Scientist: The target is a DUF2018 family protein from Sulfurimonas: MSYSALFEDEEDIFGGSPRSKFMDVVFNANNDIVRQELENFIEKAATMELMLEEQLGEDVDDAIARYKNSHLDDVNTKTKSIFVEIMGSILSQSE
The starting minibinder is: SEELFRKMSDAELKKLFVEVLKDRIKNTKSKLKKSFFKMSLNEIRQTGNREYLIRLAVSVVVVIEN

Co-folded model of the target and the binder:
């Protein structure tokens, strides 16, 4: 039995993490809803990059990397928030 | 709902959503929703970040209402 299967049981006991539960939702929710939500997020990310290019006048990837490396805790917390928000959106439309 | 949550203290939000989530975990039949509520309960108990707590509470309500 894989180590992953053991962790799934422990996640049920301890609730799991936003990252691991996000993947469970993506792999097990309605495919059309998941596709729609992923496409929406990709379009949002593309829009944000264009806005940043206009404002910064520099390579957006470099600016993002610098910001992330100097704000690791804030980025980690925001990442969890986004996992939770996308999961909630998918689940509210499912079942 | 978010406006109401922003008027509450972190302690008040945690107390409310711990009880809400315990009830949802007991009464929800969907495995995916139950798993989401279990994860949410753990995060609400552990977080010291107010903005994350509010986003988490909003997302929990969205799943409950639909």
């Amino acid at each position: 039995m894989s180590y992953s299967a053991l962790f799934e049981d422990e996640e049920d006991i301890f609730g799991g993490s936003p990252r691991s539960k996000f993947m469970d939702v993506v792999f097990n929710a309605n495919n059309d809803i998941v596709r729609q939500e992923l496409e929406n997020f990709i379009e949002k990310a593309a829009t944000m990059e264009l806005m940043l290019e206009e404002q910064l006048g520099e390579d957006v990837d470099d600016a993002i990397a610098r910001y992330k490396n100097s704000h690791l805790d804030d980025v980690n917390t925001k990442t969890k928030s986004i996992f939770v928000e996308i999961m909630g959106s998918i689940l509210s439309q499912s079942e | 709902s978010e406006e109401l949550f922003r008027k509450m203290s972190d302690a008040e939000l945690k107390k409310l959503f711990v009880e809400v989530l315990k009830d949802r975990i007991k009464n929800t039949k969907s495995k995916l929703k139950k798993s989401f509520f279990k994860m949410s309960l753990n995060e609400i108990r552990q977080t010291g970040n107010r903005e994350y707590l509010i986003r988490l509470a909003v997302s929990v309500v969205v799943v409950i209402e639909n």
All structures and binding effects here come from computation, not measurement.

What happens when the binder takes L32M and Y52W?

Colleague: That mutant is expected to reduce affinity, so the starting sequence remains the working design. Met32 keeps the target's Asn28 and Ala29 but loses Val25 and Leu91. Trp52 trades the target's Thr77 for Pro18 and Val84, and the salt bridge from binder Glu43 to target Lys80 disappears. The larger ring may disturb its neighbors, though either mutation could be responsible.

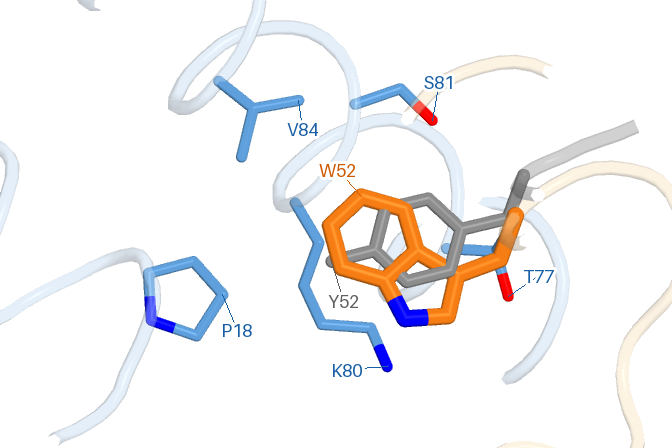
Y52W beside the target's Pro18, Thr77, Lys80, Ser81 and Val84, with the old side chain gray, the new one orange and target residues blue. Dashes in these pictures mark polar contacts in a single prediction; the discussion ignores those that don't recur across predictions.

Scientist: What about M39N with Y52I?

Colleague: Predicted affinity falls sharply, and no reliable binding arrangement emerges. In the working design, Met39 lies against the target's Pro18, Lys21, Val84 and Met87, while Tyr52 covers Thr77, Lys80 and Ser81. A short, polar asparagine probably suits that greasy patch poorly, and isoleucine lacks the ring's broad face.

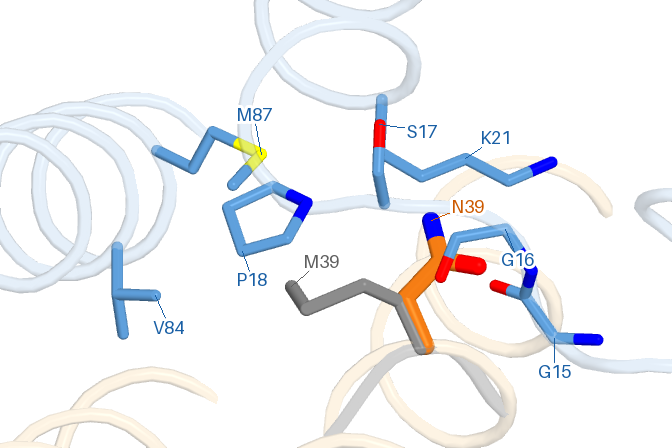
M39N laid onto the earlier design's pose, near target residues including Pro18, Lys21, Val84 and Met87.

Scientist: And K33P with E43L?

Colleague: The pair is expected to reduce affinity. Pro33 still meets the target's Leu91, and Leu43 still meets Pro18, but leucine cannot form the salt bridge to Lys80. Proline may also strain the binder's third helix, so there are two plausible costs.

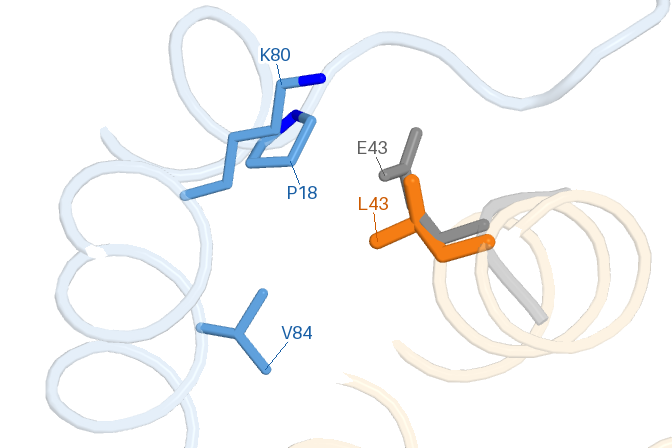
E43L with the target's Pro18, Lys80 and Val84.

Scientist: How do R24A and S35G fare?

Colleague: They are expected to enhance affinity, and this mutant becomes the working design. Binder position 24 has no lasting target contact before or after. Gly35 gives up serine's hydrogen bond to the target's Lys21 and only grazes it and Gly15. The contacts don't explain the gain.

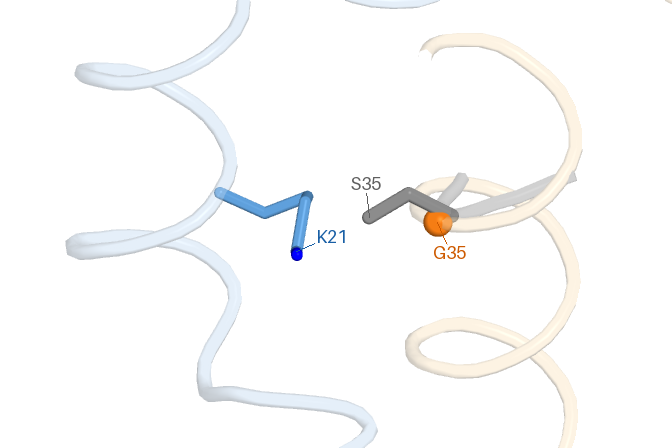
S35G next to the target's Lys21.

Scientist: What do M39F and E43D do?

Colleague: A large drop in affinity is predicted, and the binder's placement becomes uncertain. Both look conservative, but a rigid ring may not fit where methionine bends between the target's Pro18 and Met87. Aspartate keeps the charge with less reach toward the target's Lys80.

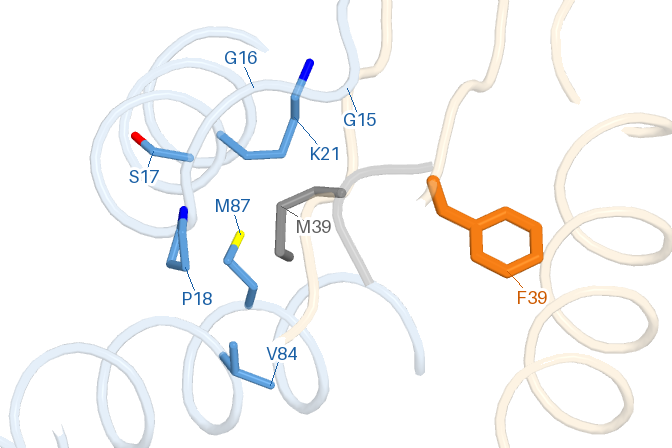
M39F superimposed on the earlier design's pose, among target residues including Pro18, Lys21, Val84 and Met87.

Scientist: How about Y52L with R55Y?

Colleague: This mutant is expected to reduce affinity greatly, and it has no trustworthy bound structure. It removes the ring lying along the target's Thr77, Lys80 and Ser81, together with binder Arg55's salt bridge to target Glu85. Their separate effects can't be told apart here.

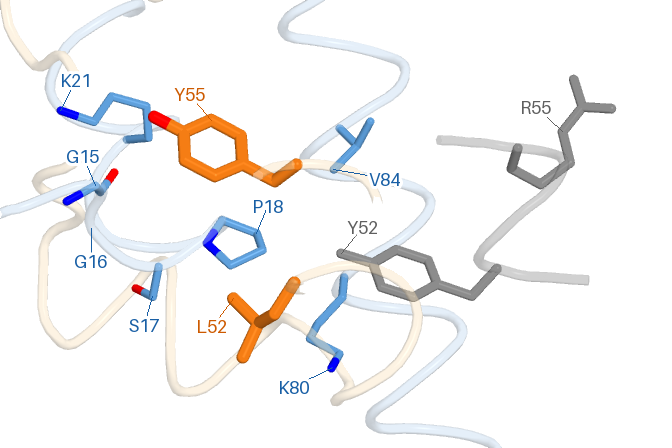
Y52L and R55Y laid onto the earlier design's pose, with target residues including Pro18, Lys21, Lys80 and Val84.

Scientist: Suppose Y52W is paired with K31A?

Colleague: Expected affinity goes down. Binder position 31 makes no persistent target contact either way. Trp52 again shifts from the target's Thr77 toward Pro18 and Val84, and again binder Glu43 loses Lys80, while binder Met39 loses Val84 and Met87. The repetition suggests that tryptophan gains its contacts at its neighbors' expense.

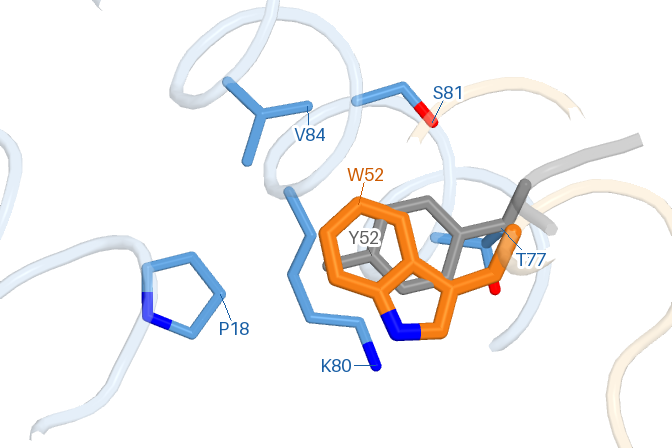
Y52W against the target's Pro18, Thr77, Lys80, Ser81 and Val84.

Scientist: What comes of E43R and N49A?

Colleague: Together they are expected to reduce affinity substantially. Arg43 still touches the target's Pro18, but puts a positive charge beside Lys80, probably turning attraction into repulsion. The smaller Ala49 only brushes the target's Thr77, and binder Tyr52 loses that residue too.

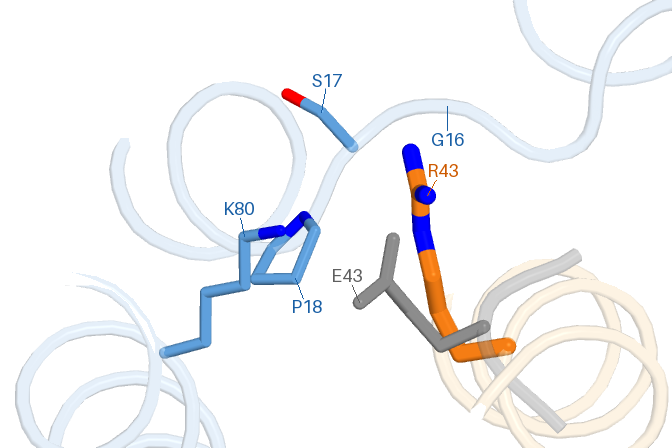
E43R near the target's Gly16, Ser17, Pro18 and Lys80.

Scientist: And L32R with F36Y?

Colleague: The prediction is much weaker binding. Arg32 gains a salt bridge to the target's Glu95 but abandons Val25, Ala29 and Leu91. Tyr36 keeps phenylalanine's contacts with the target's Val84, Met87 and Leu91, touches Gly88, and hydrogen bonds to the Val84 backbone. The new polar bonds may not repay the cost of bringing polar groups onto a largely hydrophobic surface.

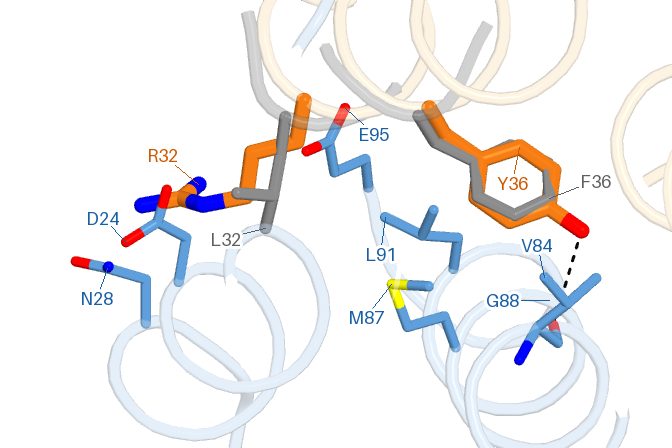
F36Y and L32R with target residues including Asn28, Val84, Met87, Leu91 and Glu95.

Scientist: What if F36Y comes with Y52N?

Colleague: Affinity is expected to fall steeply, with no dependable placement of the binder. A hydroxyl is added to the ring facing the target's Val84, Met87 and Leu91, and asparagine is probably too small to cover Thr77, Lys80 and Ser81 as Tyr52 does.

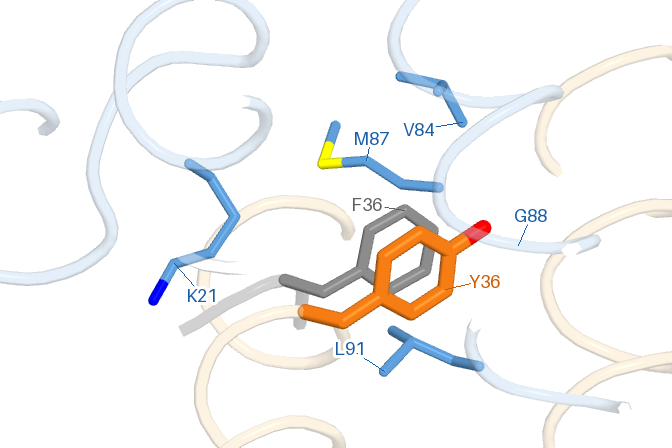
F36Y with the target's Lys21, Val84, Met87, Gly88 and Leu91.

Scientist: How do Q46K and V62E turn out?

Colleague: This pair is expected to enhance affinity, so both join the working design. Val62 only skims the target's Gly88 and Ser92, whereas the longer Glu62 rests against Ser92. A polar side chain plausibly suits that edge of the site. Binder position 46 has no regular target contact, but its contribution can't be excluded.

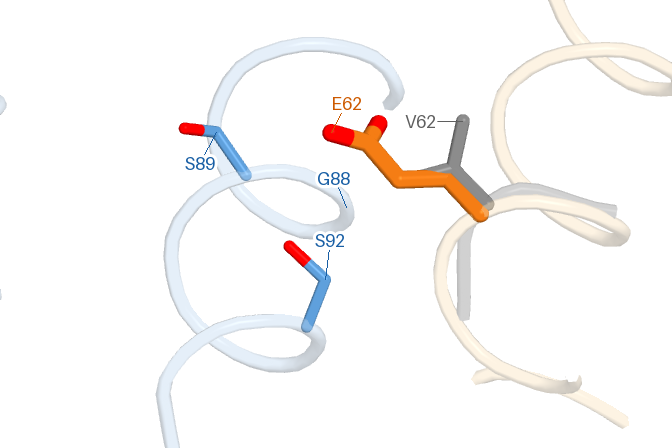
V62E beside the target's Gly88, Ser89 and Ser92.

Scientist: What about L32R with Y52H?

Colleague: A large loss of affinity is expected. Arg32 again pairs with the target's Glu95 and hydrogen bonds to the Asn28 backbone, but leaves Val25 and Ala29. His52 keeps tyrosine's partners and adds a hydrogen bond to the target's Ser81. Meanwhile, binder Arg55 comes near the target's Lys78, a like charge that may offset those new bonds.

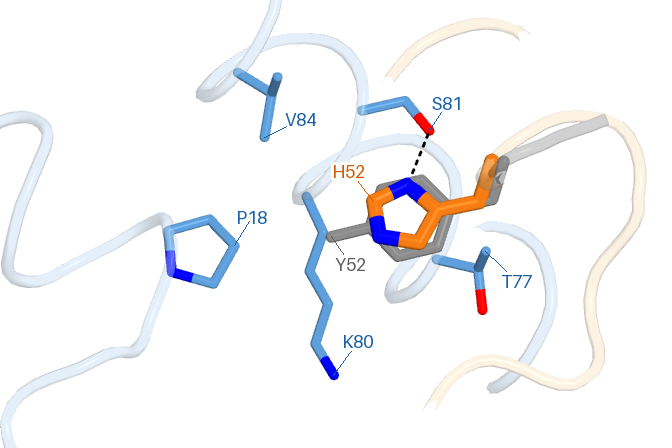
Y52H with the target's Pro18, Thr77, Lys80, Ser81 and Val84.

Scientist: And F36W with E43L?

Colleague: They are expected to reduce affinity severely. Trp36 keeps the old contacts and hydrogen bonds to the backbone of the target's Val84, but Leu43 forfeits the Lys80 salt bridge. Binder Asn49, Tyr52 and Leu56 lose the target's Thr77, Lys80 and Val84, respectively. The bulkier ring may be unseating that end of the interface.

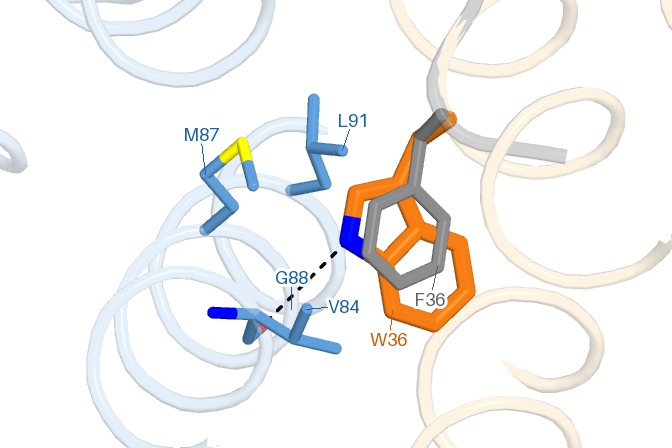
F36W among the target's Val84, Met87, Gly88 and Leu91.

Scientist: What do R45K and R55Q do?

Colleague: Predicted affinity rises, and the working design takes both. Gln55 gives up the salt bridge to the target's Glu85 but lies against it and Ser81, while binder Ser59 regains contact with Val84. A neutral side chain may fit better here and would avoid repelling the target's Lys78. Position 45 has no stable target contact, though neither mutation is tested alone.

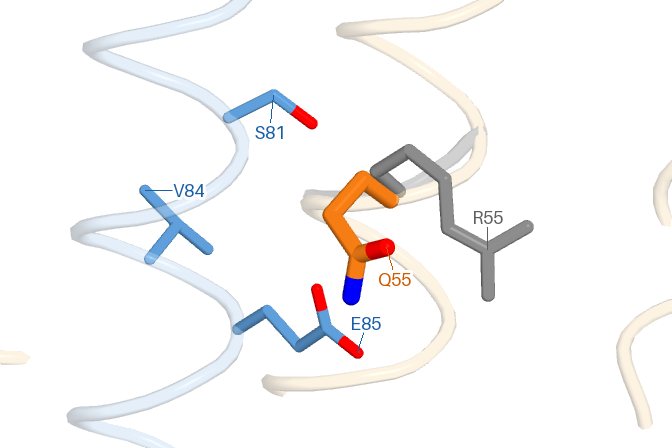
R55Q beside the target's Ser81, Val84 and Glu85.

Scientist: How about E3P and L32Q?

Colleague: Affinity is expected to stay about the same, so neither is kept. Position 3 makes no lasting target contact. Gln32 exchanges leucine's contacts with the target's Asp24, Val25, Asn28 and Ala29 for a hydrogen bond to Lys21. The trade may be roughly even, which suggests position 32 need not be hydrophobic.

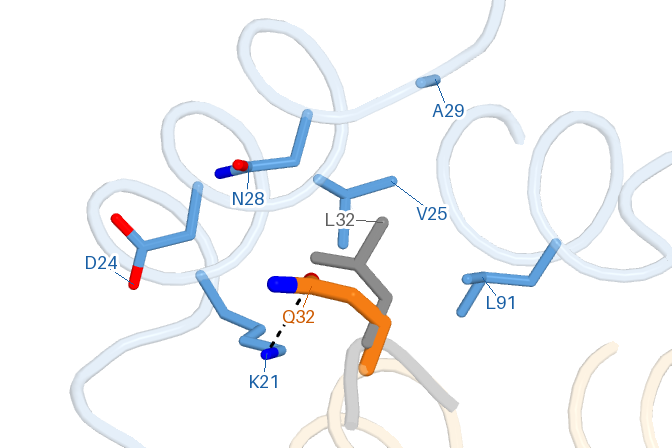
L32Q with target residues including Lys21, Asp24, Val25, Asn28 and Ala29.

Scientist: And K38R with E43Y?

Colleague: That mutant is expected to reduce affinity considerably. Arg38 loses lysine's faint contact with the target's Gly15. Tyr43 reaches the target's Glu11, Ser17 and Pro18 but cannot supply the Lys80 salt bridge, and binder Met39 and Tyr52 both lose Val84. The added surface apparently doesn't compensate.

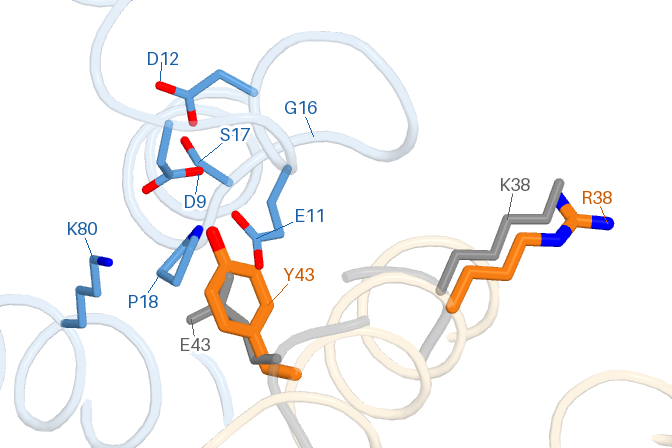
E43Y and K38R near target residues including Glu11, Ser17, Pro18 and Lys80.

Scientist: What happens with V18T and L56I?

Colleague: Little change in affinity is predicted, and the working design stands. Binder position 18 has no consistent target contact. Ile56 touches the target's Val84 just as leucine does, so either hydrophobic shape seems acceptable.

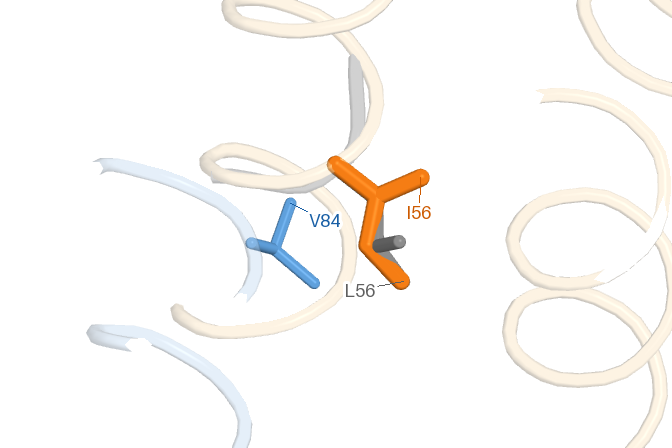
L56I against the target's Val84.

Scientist: Which design comes out best overall?

Colleague: The one carrying R24A, S35G, R45K, Q46K, R55Q and V62E, which is predicted to bind far better than the start, with a confidently modelled interface: SEELFRKMSDAELKKLFVEVLKDAIKNTKSKLKKGFFKMSLNEIKKTGNREYLIQLAVSVVEVIEN

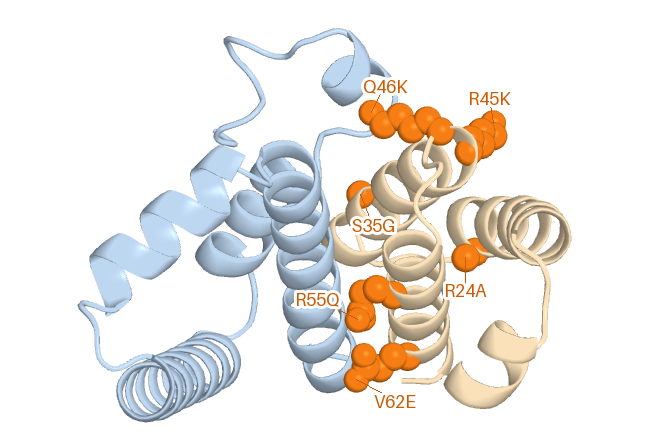
The final complex, with the target pale blue, the binder pale orange and side chains that differ from the start as orange spheres.

Scientist: So what does this target want from a binder?

Colleague: The predictions favor a hydrophobic center, with binder Phe36 and Met39 covering the target's Pro18, Val84, Met87 and Leu91 between them, supported by Val63 and by leucine or isoleucine at 56. Beside that, they favor binder Glu43, with the charge and reach to pair with the target's Lys80, and Tyr52 along Thr77, Lys80 and Ser81. Toward the edges, they favor glutamine at 55 and glutamate at 62, and accept leucine or glutamine at 32.

They disfavor larger or more polar rings at 36, asparagine or phenylalanine at 39, arginine at 32, and every replacement tried at 43 and 52. Because all the mutations come in pairs, these preferences are inferences. Still, a new hydrogen bond or salt bridge repeatedly fails to rescue predicted affinity when the existing fit is disturbed.